# Side-chain replacements in a minibinder for Protein yippee-like At3g08990

The target is Protein yippee-like At3g08990, from Pentapetalae.

Target sequence: MGRLFVIDLEGLVYSCKYCQTHFAVTNDIISKSFHCKHGRAYLFDNVVNVTVGEKEHRVMITGWHTVADIFCVSCGSLVGWKYEIAYDKSQKYKEGKFILERFKVLGPYGGGYDMNQNEPMTGSDDEE

Starting binder sequence: MEEEAREFLKSLSDEVFEAHIKEFLLYRKKYKTDKEAIDALFEEIEDQGDPPGSPEFLKMAIKIRKEQVLKKVNQ

The predicted pose of the binder on its target:
Amino acid sequence: MGRLFVIDLEGLVYSCKYCQTHFAVTNDIISKSFHCKHGRAYLFDNVVNVTVGEKEHRVMITGWHTVADIFCVSCGSLVGWKYEIAYDKSQKYKEGKFILERFKVLGPYGGGYDMNQNEPMTGSDDEE
Amino acid sequence: MEEEAREFLKSLSDEVFEAHIKEFLLYRKKYKTDKEAIDALFEEIEDQGDPPGSPEFLKMAIKIRKEQVLKKVNQ
């Protein structure tokens, strides 16, 4: 069954590092100051062209959350997670929002994540 | 940075602190020492990373919270 349908986004787009499927636009960034195991992560208001995995409870530095991993619809790569529930009152702004792990995606104009931080490239963490 | 990390932790509810304590007590059952247990828990928390800020900020917040949890359970 030909079920693969992808949405093309326009403008300043974040896309899958491996297959370039579009995920999100810069205007939907809520915060660039998140962190994951592999480096920086960005919180987005909306993400497209992903599948949402099973819900899991995770204890984080900010307390308990129910999250689900998200995967590129085209290549299946794990690219981040969706916050389903944030149990701490101060963290409720995350509910329904998406994390994209920065090193898993290309930023606008194809820019990558540079772990060295000596390169001022797209997707650098400039909120500090 | 330490001052900012302390403020961040203070901005979280007591329920978050209680969650970290409860998880430590479960980890304590699986490890030989409190040091091994607290380090294992917070390595997992670091790997599930979610806090605002840099990796250095997260490590500082974790260091402080480890101290807080150990102090609480030894009261």
């Amino acid at each position: 069954m030909g079920r693969l349908f992808v949405i093309d986004l326009e403008g300043l787009v974040y896309s899958c590092k491996y297959c370039q499927t579009h995920f999100a636009v810069t205007n939907d960034i809520i915060s660039k100051s998140f962190h994951c195991k592999h480096g920086r992560a960005y919180l987005f208001d909306n993400v497209v062209n992903v599948t949402v995995g099973e819900k899991e409870h995770r204890v984080m530095i900010t307390g308990w959350h129910t999250v689900a991993d998200i995967f590129c619809v085209s290549c299946g790569s794990l690219v981040g997670w969706k916050y389903e529930i944030a149990y701490d009152k101060s963290q409720k702004y995350k509910e329904g929002k998406f994390i994209l792990e920065r090193f898993k995606v290309l930023g606008p104009y194809g820019g990558g994540y540079d772990m060295n931080q000596n390169e001022p490239m797209t997707g650098s963490d400039d909120e500090e | 940075m330490e001052e900012e990390a302390r403020e961040f932790l203070k901005s979280l509810s007591d329920e978050v602190f209680e969650a970290h304590i409860k998880e430590f007590l479960l980890y304590r059952k699986k490890y030989k020492t409190d040091k091994e247990a607290i380090d294992a828990l917070f390595e997992e928390i670091e790997d599930q990373g979610d806090p605002p800020g840099s990796p250095e900020f997260l490590k500082m917040a974790i260091k402080i919270r480890k101290e807080q949890v150990l102090k609480k359970v030894n009261q």

All structures and binding outcomes here are computed predictions, and none has been measured.

## The loop after helix 3 and the start of helix 2

Glutamate in place of Asp50, in the binder loop after helix 3, leaves predicted affinity about the same. Like aspartate, it lies against target Phe34 and Met60, hydrogen-bonds to Thr62 and Tyr83, and forms a salt bridge with Lys94. The site apparently accepts either acidic side chain, and the starting design remains the incumbent, the best design so far.

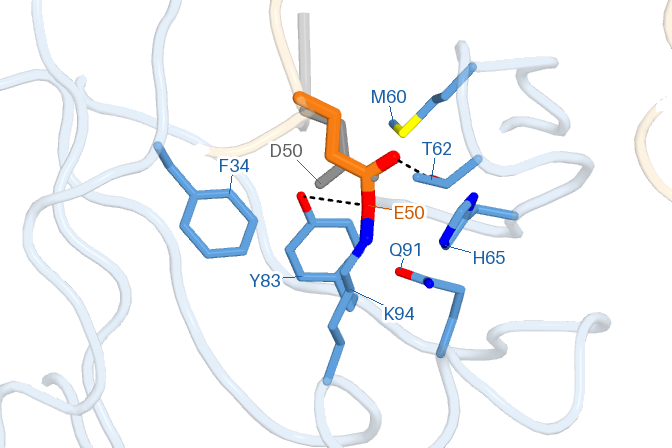
Glutamate (orange) in place of Asp50 (gray), with target residues in blue, including Phe34, Met60, Thr62, Tyr83 and Lys94. Here and below, any dashes link polar atoms that lie close in one sampled model; the text counts only contacts that most of the models share.

With aspartate in place of Val16, in helix 2, the binder is predicted to bind far worse. Valine rests against target Thr62, Gly63 and Asp88, whereas the variant cannot be placed reliably on the target. Burying a negative charge beside target Asp88 is a plausible cause.

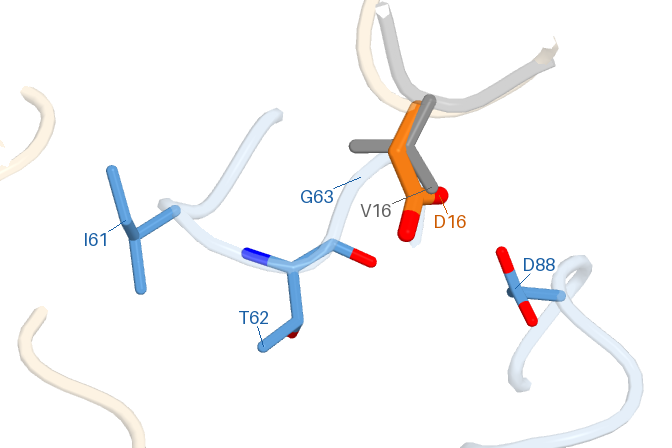
Aspartate in place of Val16, with target Ile61, Thr62, Gly63 and Asp88.

## Helix 1

A variant with isoleucine in place of Phe8 is predicted to bind more weakly. The phenylalanine ring meets target Ile61 and Thr62, but isoleucine makes no lasting contact, probably because its reach is shorter. Binder Asp50 also loses touch with target Phe34, and binder Pro51 with target Ile61.

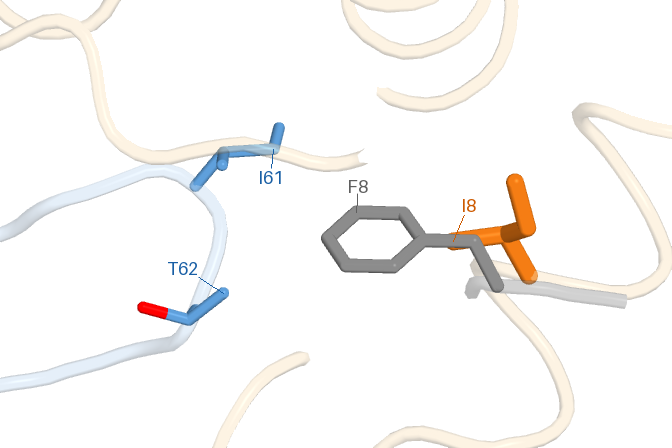
Isoleucine in place of Phe8, with target Ile61 and Thr62.

Phenylalanine in place of Leu9 makes little difference to predicted affinity. Leucine only grazes target Ile61 and the larger ring settles against it, while binder Asp50 loses contact with target Phe34. The added nonpolar contact brings no net gain, so leucine stays.

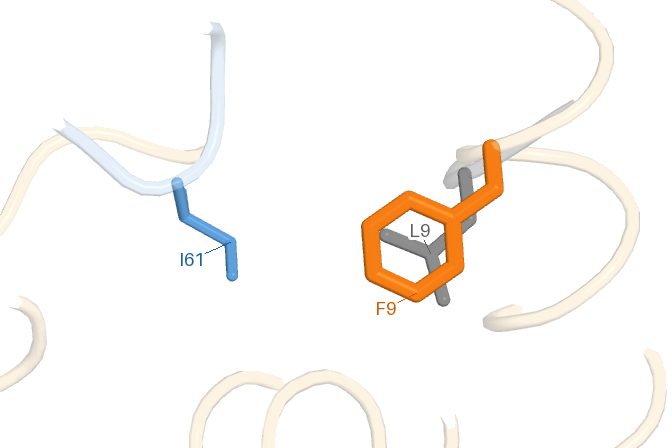
Phenylalanine in place of Leu9, with target Ile61.

## Helices 2 and 4

Glutamine in place of both Val16 and Pro55 gives a far lower predicted affinity. In the incumbent, valine meets target Thr62, Gly63 and Asp88, and the helix 4 proline meets target His35. The variant has no dependable bound arrangement, and the effects of the two replacements cannot be separated.

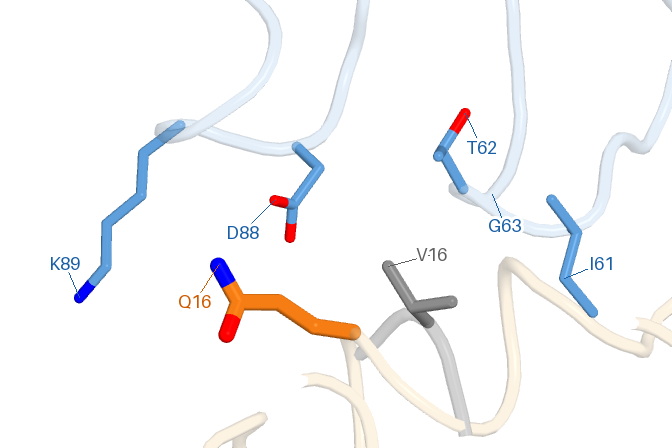
Glutamine in place of Val16, laid onto the earlier design's pose, with target Ile61, Thr62, Gly63, Asp88 and Lys89.

Given histidine in place of Val16, the binder is predicted to bind far more weakly. Valine's fit against target Thr62, Gly63 and Asp88 again gives way to an uncertain placement. Since histidine is mostly neutral, the site seems to disfavor polarity or bulk as well as negative charge.

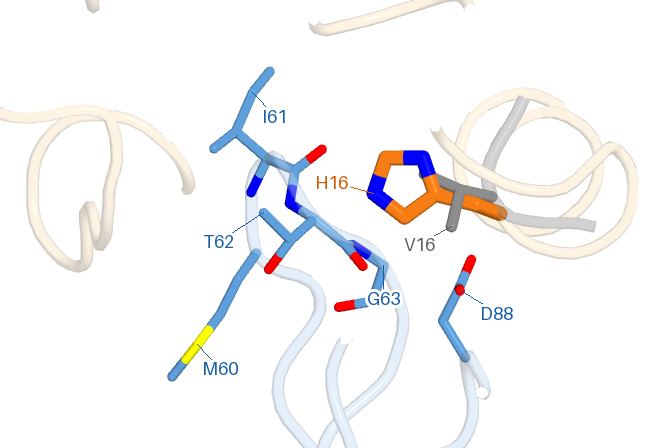
Histidine in place of Val16, with target Met60, Ile61, Thr62, Gly63 and Asp88.

## The end of helix 1 and its adjoining loop

Predicted affinity is essentially unchanged with glutamine in place of Ser11, in helix 1. Neither residue holds a contact with the target, which may explain the tolerance. Contacts shift elsewhere: binder Gln48 loses its hydrogen bond to target Arg58, and binder Pro51 trades target Ile61 for Phe34 and Lys94.

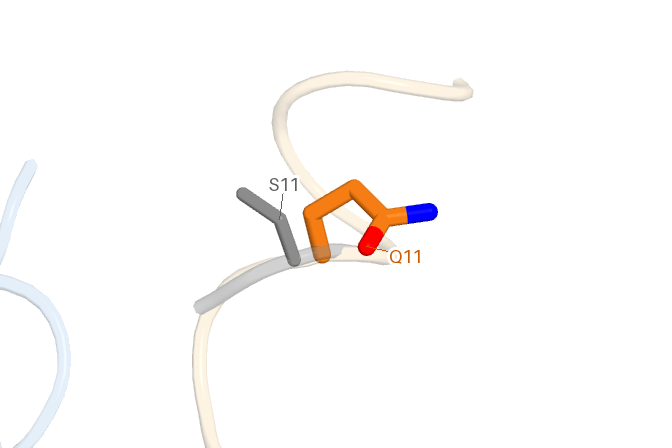
Glutamine in place of Ser11, with no target residue near enough to draw.

Glutamate in place of Leu12, in the loop, lowers predicted affinity. Both side chains touch target Thr62, a spot that may suit a nonpolar group better than a charge. Binder Phe8 and Asp47 part from target Ile61 and Lys37 respectively, although binder Ala19 gains contact with target Trp64. The starting design is still the incumbent.

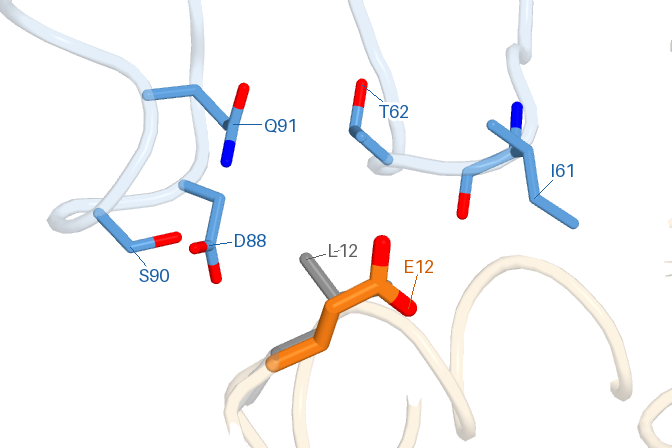
Glutamate in place of Leu12, with target residues including Ile61, Thr62 and Asp88.

## Helices 2 and 3

With methionine in place of Ala19, in helix 2, the binder is predicted to bind better. Alanine scarcely reaches target Trp64, while methionine spans Gly63, Trp64, Tyr87 and Asp88, suggesting that its flexible, nonpolar chain fills unused space. Target Trp64 also gains a contact with binder Lys22 and a hydrogen bond with binder Glu23. This variant becomes the incumbent.

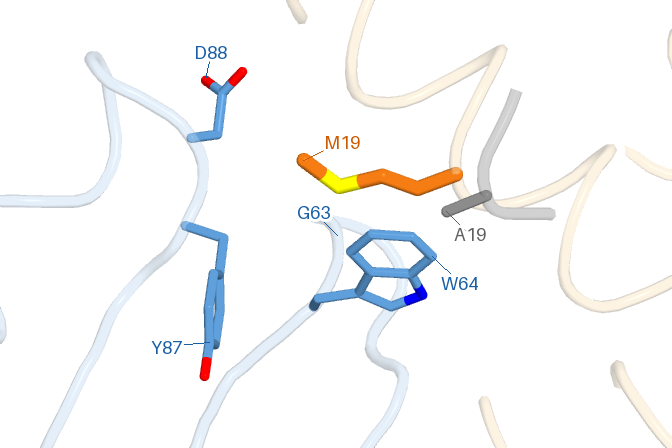
Methionine in place of Ala19, with target Gly63, Trp64, Tyr87 and Asp88.

Leucine in place of Glu15 (helix 2), together with serine in place of Asp47 (helix 3), leaves predicted affinity level with the incumbent's. Leucine removes a negative charge near target Asp88. Serine only brushes target Lys37, with which aspartate has close contact and a backbone hydrogen bond. A gain and a loss may cancel, and neither replacement is kept.

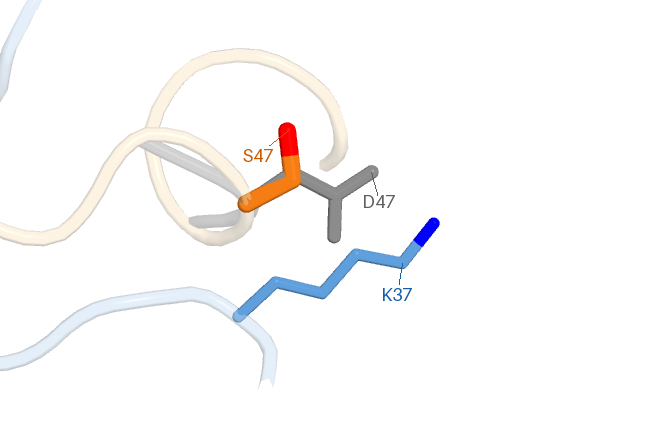
Serine in place of Asp47, with target Lys37.

The variant with glutamine in place of Glu23, in helix 2, is predicted to bind worse. Glutamate hydrogen-bonds to target His57 and Trp64 and touches Val59, whereas glutamine merely leans on Trp64. Binder Met19 also shifts from target Tyr87 to Val59, and binder Lys22 leaves target Trp64. The carboxylate, a stronger hydrogen-bond acceptor than the amide, may organize this patch.

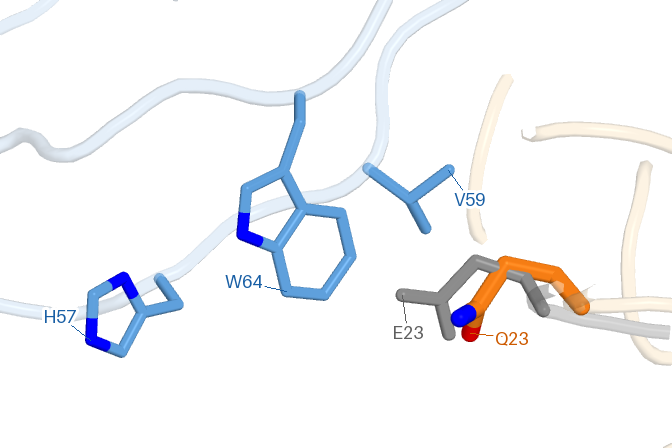
Glutamine in place of Glu23, with target His57, Val59 and Trp64.

Predicted affinity is lower with aspartate in place of Leu41, in helix 3. Leucine only skims target Val59, and aspartate makes no stable contact. However, binder Met19 loses target Tyr87, and binder Lys22 and Glu23 no longer rest against target Trp64. Leucine may therefore help hold helix 2 in position.

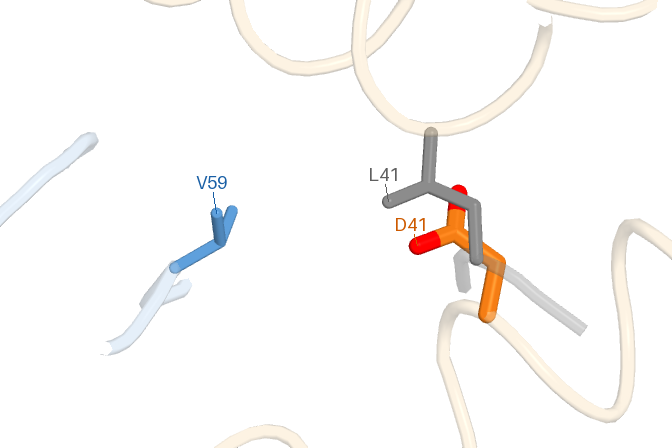
Aspartate in place of Leu41, with target Val59.

## The loop between helices 3 and 4

Serine in place of Pro51 yields a variant predicted to bind more tightly. Both residues contact target Phe34, but the backbone of binder Asp50 gains a hydrogen bond to target His35, perhaps because removing the proline ring frees the loop. Binder Gln48 loses contact with target Met60, and binder Pro55 with target His35. Ser51 joins Met19 in the incumbent.

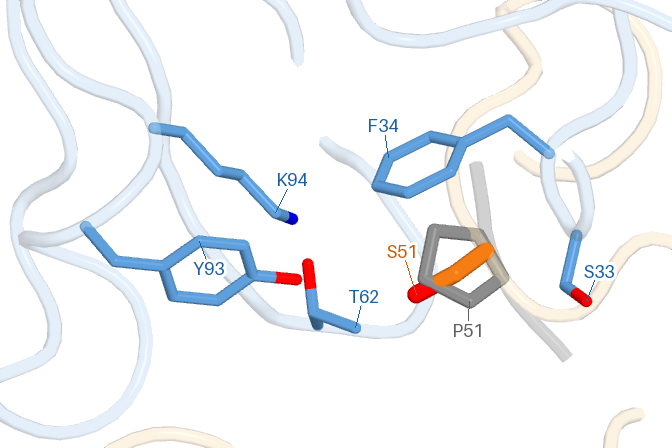
Serine in place of Pro51, with target residues including Ser33, Phe34 and Lys94.

## Helices 2 and 3 along target residues 58 to 64

Methionine in place of His20, in helix 2, gives much the same predicted affinity. Histidine touches target Ile61 and hydrogen-bonds to the backbone of Met60 and Ile61, while methionine makes only glancing contact with Val59, Met60 and Gly63. The contacts do not explain why this loss is tolerated. Histidine stays.

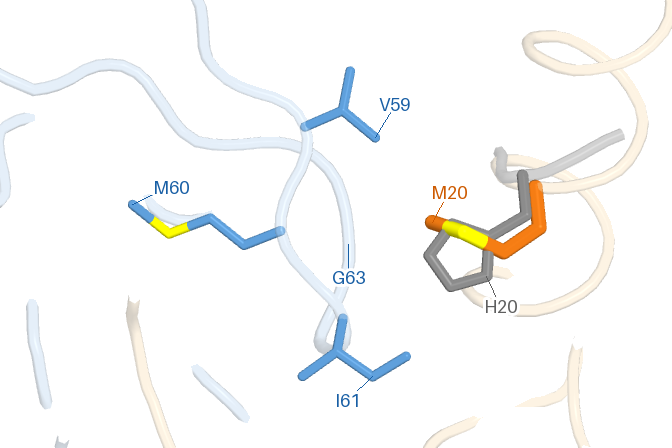
Methionine in place of His20, with target Val59, Met60, Ile61 and Gly63.

With isoleucine in place of Val16 and asparagine in place of Gln48, predicted affinity is higher. Isoleucine keeps valine's contacts with target Thr62, Gly63 and Asp88 and offers more nonpolar surface. Asparagine, in helix 3, still touches target Arg58 but hydrogen-bonds to the backbone of target Val59 instead of to Arg58. Binder Leu12 loses target Thr62. Either replacement could account for the gain, and both enter the incumbent.

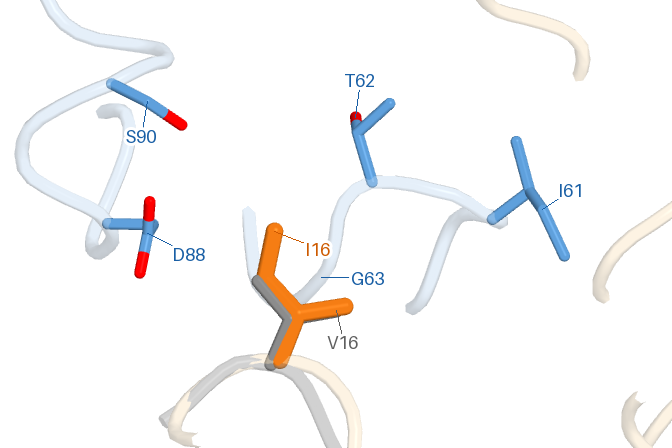
Isoleucine in place of Val16, with target residues including Thr62, Gly63 and Asp88.

A variant with histidine in place of Met19 and tyrosine in place of Asn48 is predicted to bind far worse. Histidine keeps target Gly63 and Trp64, hydrogen-bonding to the latter's backbone, but gives up Tyr87 and Asp88. Tyrosine meets target Arg58, Met60 and Trp81 but lacks the bond to Val59. Binder Asp50 also loses its hydrogen bonds to target His35 and Tyr83, suggesting a displaced loop. Neither replacement can be blamed alone, and both are dropped.

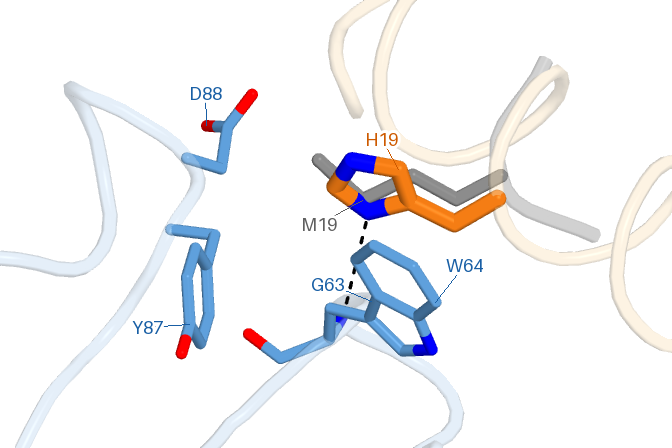
Histidine in place of Met19, with target Gly63, Trp64, Tyr87 and Asp88.

## The whole interface

The best design overall carries Ile16, Met19, Asn48 and Ser51, and is predicted to bind far better than the starting design.

Final binder sequence: MEEEAREFLKSLSDEIFEMHIKEFLLYRKKYKTDKEAIDALFEEIEDNGDSPGSPEFLKMAIKIRKEQVLKKVNQ

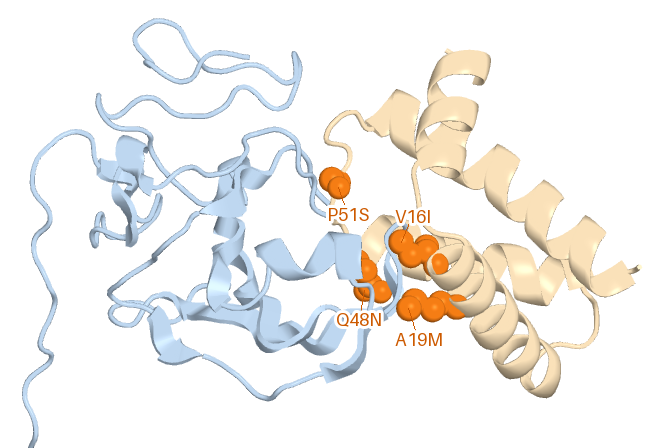
The final complex, with the target pale blue, the binder pale orange and the side chains that differ from the start as orange spheres.

The predictions favor a binder that covers target Ile61 to Trp64 with nonpolar side chains: phenylalanine at position 8, valine or isoleucine at 16, and methionine at 19. Beside these, they favor glutamate at binder position 23, hydrogen-bonded to target Trp64. Binder Ile45 and Leu58 also cover target Ile61, although neither is tested by replacement.

In the loop after helix 3, either acidic residue at binder position 50 engages target Thr62, Tyr83 and Lys94, and serine is favored over proline at 51. Asparagine at binder position 48 has support only in combination with Ile16.

The predictions argue most strongly against polar or charged side chains at binder position 16, and against pairing His19 with Tyr48. They also disfavor isoleucine at 8, glutamine at 23, and acidic residues in place of Leu12 or Leu41, even though these leucines make little direct contact with the target.